# Substitutions in a minibinder against a glutaredoxin family protein

The target was a glutaredoxin family protein from Candidatus Dojkabacteria bacterium.

Target sequence: MNKKVRLYGADWCSDCIRAKVFLENHNIDFEYIDVDQDEKANQYVVEVNPNKNRTIPVIEIEGREDRLIEPTNAELKRFFEI

Starting binder: RKFKDIYEYIDYIDDYIKKNKKDGKHYVRTLRKFAKEVEETDDEDDREIAFKLAREILKIIKQ

The two are predicted to dock like this:
Amino acid sequence: MNKKVRLYGADWCSDCIRAKVFLENHNIDFEYIDVDQDEKANQYVVEVNPNKNRTIPVIEIEGREDRLIEPTNAELKRFFEI
Amino acid sequence: RKFKDIYEYIDYIDDYIKKNKKDGKHYVRTLRKFAKEVEETDDEDDREIAFKLAREILKIIKQ
């Protein structure tokens, strides 16, 4: 069963672009959610951050409780078991 | 244009930003930071990602 991957980010965010490129390079399908265009997504990102700041990118896999906030490529590799 | 290494590509992007008066210094900063990380890990996948990232950033800047 394919689980949906979500990437919460913004177009001005260089780390979000890096995460997007990582996912694309590894052929991981994902839904990109622009937090500047989606107020509910913006509030969600703030709520899930430990300090309640808007820290992006946030990466989740549907059905998993763990998430990544502003991950390095090494953290991404571990998260996706690459 | 062909680039011999990622630093040459980043320098090209930096010069393009300056020459065309674009707002993009944070892109260059991120690219340089990631390039240093790639040198440290010596990971072939990350090296390819660095070039792809530079290409995507250049596309955004040229829009």

Every structure described here, and every gain, loss or lack of change in binding, was computed rather than measured.

## L53M

The L53M mutant far outperformed the starting design in predicted binding and became the current lead. On the binder's third helix, Leu53 had packed against target Ile17 and Arg18, whereas Met53 lay against Ser14 and Arg18. Methionine's slender, flexible chain may have let the helices settle better, since binder Tyr27 and Asp46 gained hydrogen bonds to the target's Asp11 backbone and Asn73, respectively.

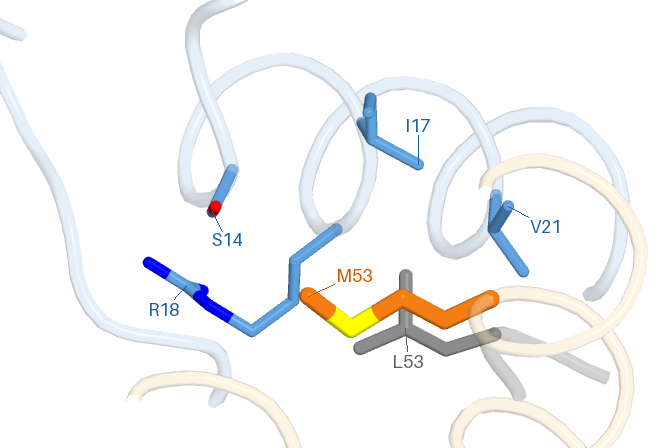
L53M near target Ser14, Ile17, Arg18 and Val21, with the old side chain gray, the new one orange and target residues blue. Only one of the repeated predictions is pictured each time, with dashes for its possible hydrogen bonds; the text goes by what most predictions agree on, which may be fewer bonds.

## D45E

D45E did essentially nothing to predicted binding, and the lead stood. Asp45, on the binder's third helix, had rested against target His26. The longer glutamate added a hydrogen bond there and a salt bridge to target Lys77, but exposed polar pairs often barely repay the cost of shedding water.

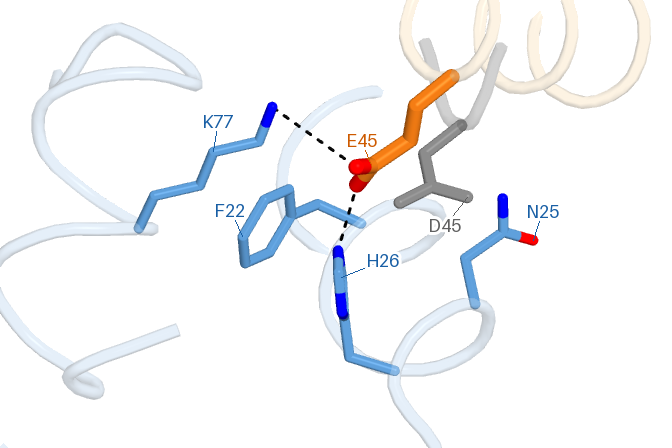
D45E with target Phe22, Asn25, His26 and Lys77.

## F34W

With F34W, the binder was predicted to hold the target more loosely than the current lead did. Phe34, on the binder's second helix, had packed against target Arg18. Tryptophan kept that contact and reached target Asn73 too, so the contacts offered no clear reason for the decline.

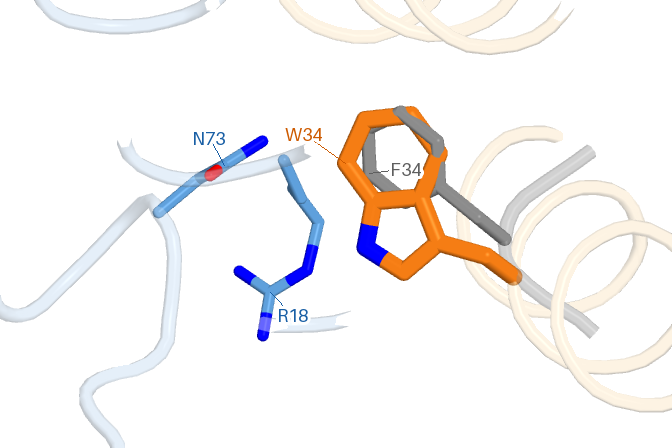
F34W beside target Arg18 and Asn73.

## F34T

As a result of F34T, predicted affinity fell below the current lead's. Threonine still touched target Arg18, but lacked a flat ring to lay against its long side chain. With both a larger and a smaller residue faring worse, phenylalanine seemed well sized for the site.

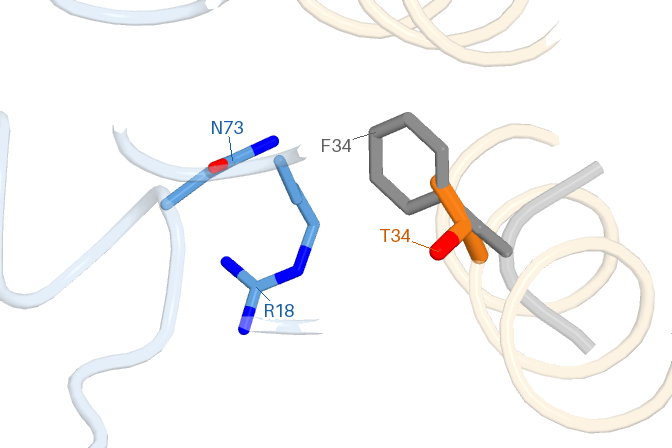
F34T beside target Arg18 and Asn73.

## D46E+K52E+M53F

The modelled complex bearing D46E+K52E+M53F was looser than the current lead's. On the binder's third helix, Glu46 added a salt bridge to target Lys77, and Phe53 reached target Ile17. Glu52 preserved lysine's hydrogen bond to target Asn25 but lost its packing on Val21, as did binder Ile49. That thinner packing may have mattered, though the substitutions' effects could not be separated here.

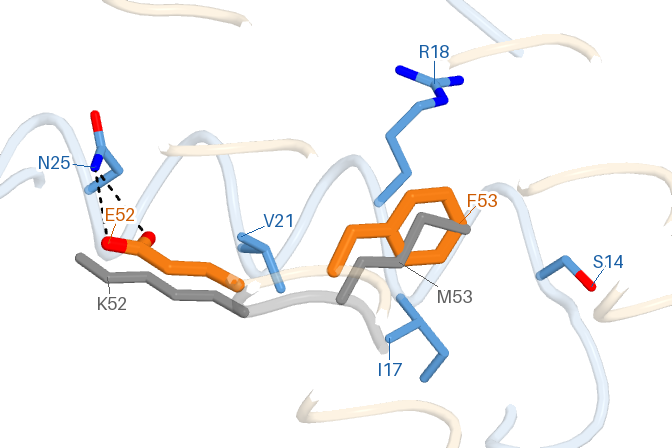
M53F and K52E with target Ser14, Ile17, Arg18, Val21 and Asn25.

## K33S

The K33S mutant matched the current lead in predicted binding and was not kept. Neither side chain at this position on the binder's second helix touched the target consistently, which probably explained the tolerance.

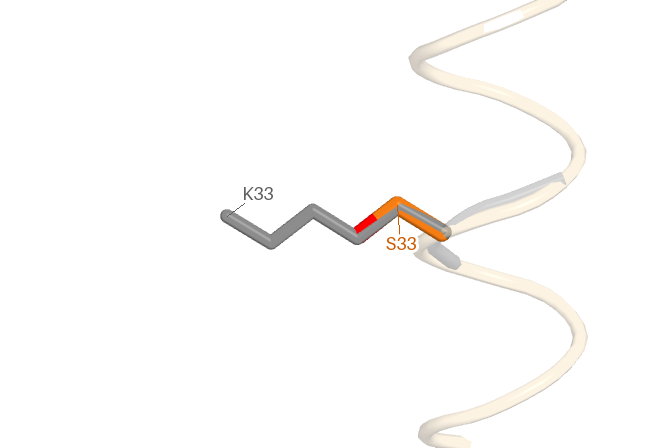
K33S, with no target residue close enough to draw.

## I49L

I49L greatly reduced predicted binding relative to the current lead. Ile49, on the binder's third helix, had sat against target Val21, Phe22 and Asn25, and leucine touched the same residues. Binder Asp46, however, traded its hydrogen bond with target Asn73 for a salt bridge with Lys77. Because these isomers differ only in branching, the result suggested a site sensitive to shape.

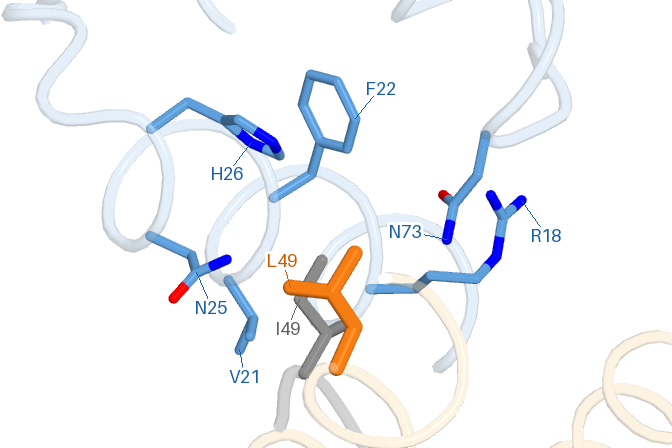
I49L amid target Arg18, Val21, Phe22, Asn25, His26 and Asn73.

## I49M

Carrying I49M, the binder was expected to bind far more loosely than the current lead. Methionine retained isoleucine's partners and extended to target His26, while binder Asp46 again lost its hydrogen bond to target Asn73. Extra reach apparently could not replace a compact, branched fit.

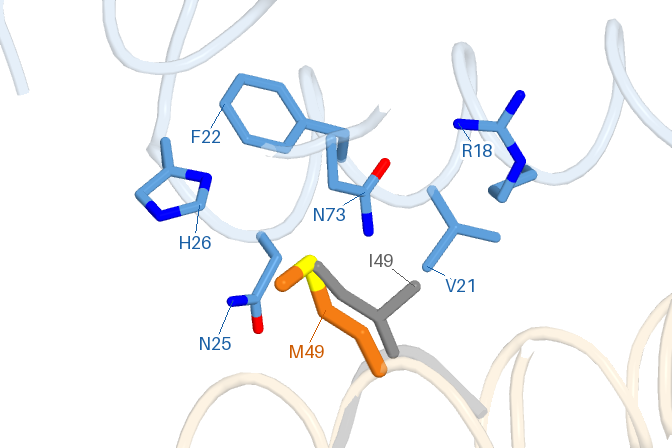
I49M amid target Arg18, Val21, Phe22, Asn25, His26 and Asn73.

## T30V+I57D+I60L

With T30V+I57D+I60L, computed affinity dropped far below the current lead's. Val30, on the binder's second helix, still packed on target Ser14 but had no hydroxyl to offer. On the third helix, Asp57 all but lost isoleucine's contact with target Ile17, while Leu60 kept Ile17 and lost Asp11. Placing a charge beside greasy Ile17 was a plausible cost, though it was never tested alone.

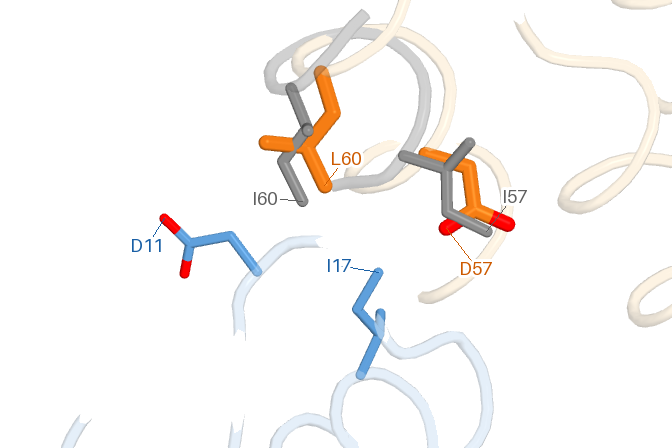
I60L and I57D near target Asp11 and Ile17.

## I49S

The complex bearing I49S was predicted to be much looser than the current lead's. Serine formed a hydrogen bond with target Asn25 but gave up packing against Val21, Phe22 and Asn25. The small polar side chain presumably left this largely hydrophobic patch unfilled.

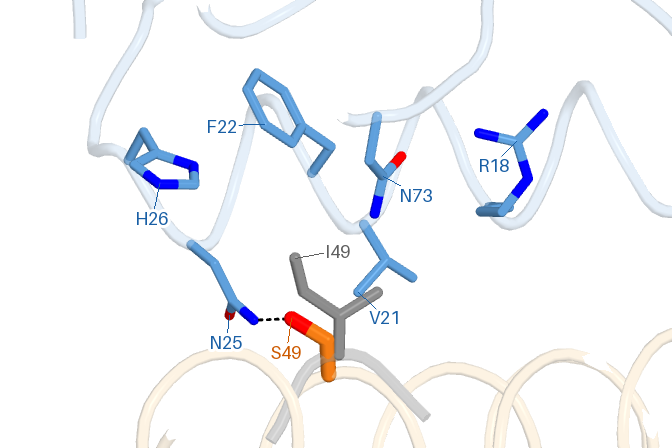
I49S amid target Arg18, Val21, Phe22, Asn25, His26 and Asn73.

## Y27F+I49Y+I60L

The Y27F+I49Y+I60L mutant fell far short of the current lead in modelled binding. Without tyrosine's hydroxyl, Phe27 on the binder's second helix lost the hydrogen bond to the target's Asp11 backbone. Binder Leu60 moved from target Asp11 and Ile17 to Trp12, and binder Tyr49 abandoned target Val21 and Phe22 for Asn25 and His26. The earlier substitutions at position 49 made Tyr49 a suspect, without establishing its share.

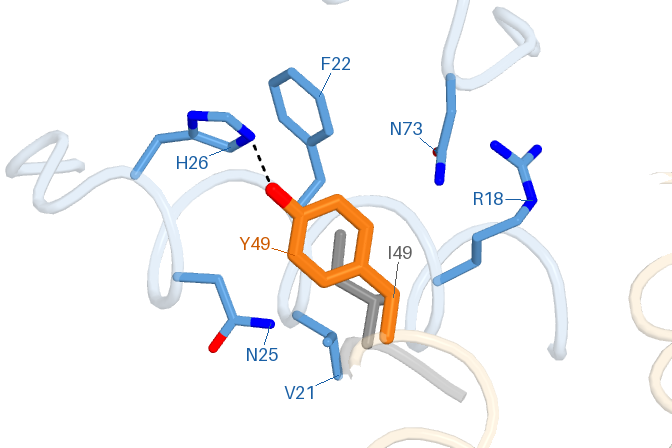
I49Y amid target Arg18, Val21, Phe22, Asn25, His26 and Asn73.

## M53F

On its own, M53F reduced predicted binding relative to the current lead. Phenylalanine kept methionine's contacts with target Ser14 and Arg18 and added Ile17, but binder Asp46 lost its hydrogen bond to target Asn73. Like the original leucine, the ring may have been too wide to nestle here.

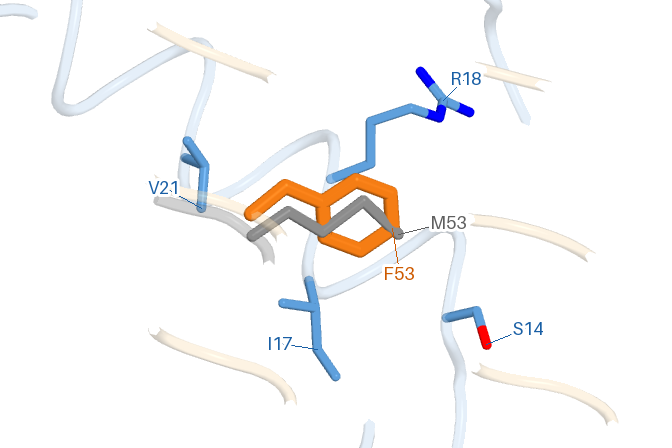
M53F beside target Ser14, Ile17, Arg18 and Val21.

## I49Y+M53W+I60Y

Once I49Y+M53W+I60Y was introduced, the binder was predicted to bind much more loosely than the current lead. Large aromatics replaced third-helix residues that had packed along the target from Asp11 to Asn25. Crowding was conceivable, but the binder could not be placed reliably, leaving the new contacts unknown.

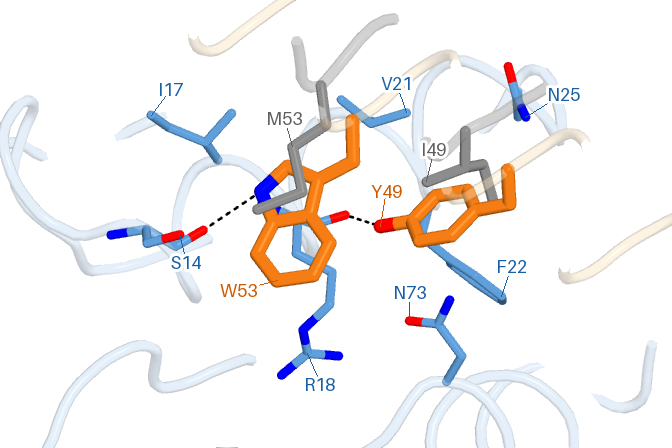
I49Y and M53W with target Ser14, Ile17, Arg18, Val21, Phe22, Asn25 and Asn73.

## E8D

After E8D, predicted affinity held, and the lead was unchanged. This position on the binder's first helix made no lasting target contact with either residue. Binder Ile60 slipped off target Asp11, as it had with K33S, suggesting that this contact was dispensable.

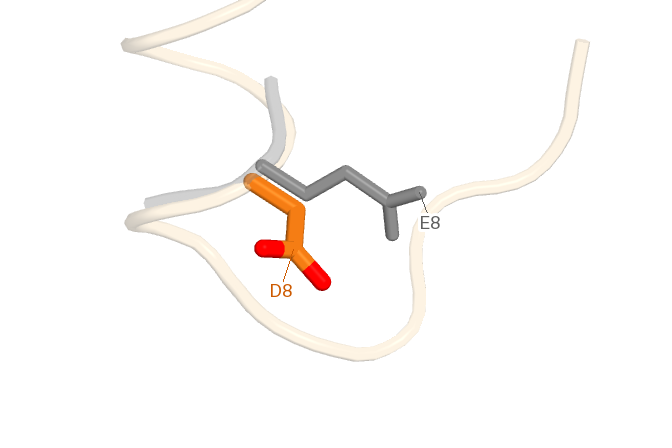
E8D, with no target residue near enough to show.

## D45A+E48I+M53Q

The modelled complex bearing D45A+E48I+M53Q was tighter than the current lead's, and this mutant took over as lead. Binder Gln53 hydrogen-bonded to both the side chain and backbone of target Ser14 while packing against Ile17 and Arg18. Also on the third helix, Ala45 gave up most of aspartate's contact with target His26, and Ile48, like the glutamate before it, only grazed target Asn25.

Binder Thr30 gained a hydrogen bond to target Ser14, and binder Tyr27 switched its backbone partner from target Asp11 to Trp12. Glutamine, slender like methionine but polar at its tip, offered an attractive explanation, although no mutant isolated it.

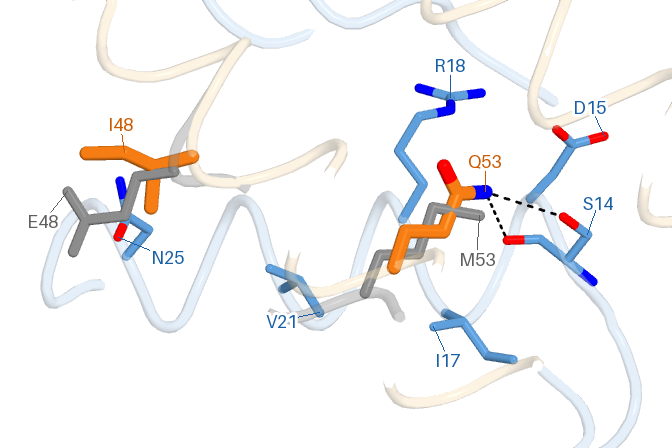
M53Q and E48I with target Ser14, Asp15, Ile17, Arg18, Val21 and Asn25.

## D43S

The D43S mutant badly underperformed the new lead in predicted binding. Asp43, in the loop before the binder's third helix, had formed a salt bridge with target Lys77, whereas serine found no stable partner. The binder shifted, its Tyr27 and Thr30 lost their hydrogen bonds to the target, and its Ile49 now met target Ser14 and Ile17. The charge pair therefore seemed to help fix the whole orientation.

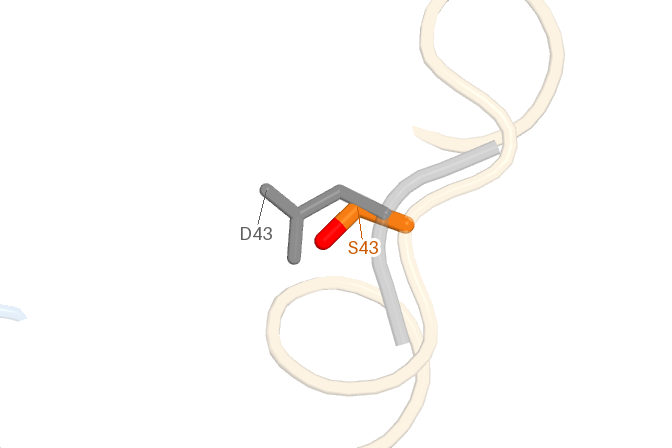
D43S, with the old binder laid onto the new pose and no target residue close enough to draw.

## Y9A+K25L+A45E

Y9A+K25L+A45E reduced computed binding relative to the current lead. Binder positions 9 and 25, on the first and second helices, had no regular target contact before or after. Glu45 reached beyond alanine to bond with target His26 and Lys77, while binder Phe34 and Asp46 lost packing on target Asn73. Glutamate at 45 had earlier been neutral against aspartate, and the cause of this decline remained uncertain.

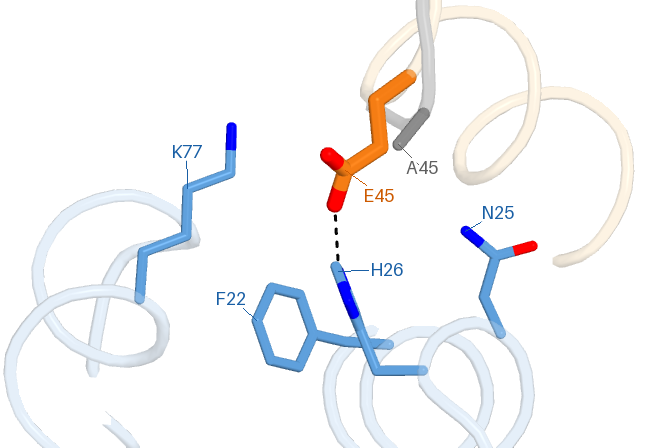
A45E with target Phe22, Asn25, His26 and Lys77.

## The final design and what the target wants

The best design overall carried D45A+E48I+L53Q and was predicted to bind far better than the starting binder, with a confidently modelled interface.

Final binder: RKFKDIYEYIDYIDDYIKKNKKDGKHYVRTLRKFAKEVEETDDEADRIIAFKQAREILKIIKQ

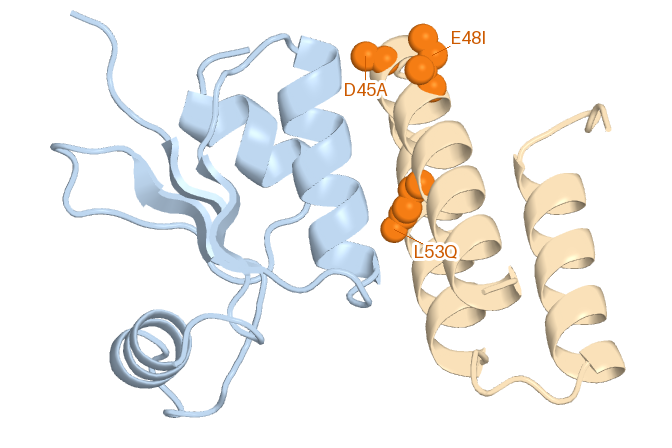
The final complex, with the target pale blue, the binder pale orange and side chains that differ from the start as orange spheres.

The predictions most clearly favored isoleucine at binder position 49, against target Val21 and Phe22, and an acidic residue at 43, facing target Lys77. At 53 they favored a slender, flexible side chain beside target Ser14 and Arg18: methionine, or glutamine in the combination tested. At 34, phenylalanine suited target Arg18 best.

Other binder residues supported the final interface but were not tested singly. Tyr27 and Thr30 offered hydroxyls near target Trp12 and Ser14, Asp46 engaged target Asn73 and Lys77, and Lys52 met target Val21 and Asn25. Binder positions 8 and 33 tolerated the changes tried.

The predictions argued against reshaping Ile49, removing the charge at 43, resizing Phe34 or putting an aromatic ring at 53. They favored close fit over added contacts, which often brought no benefit.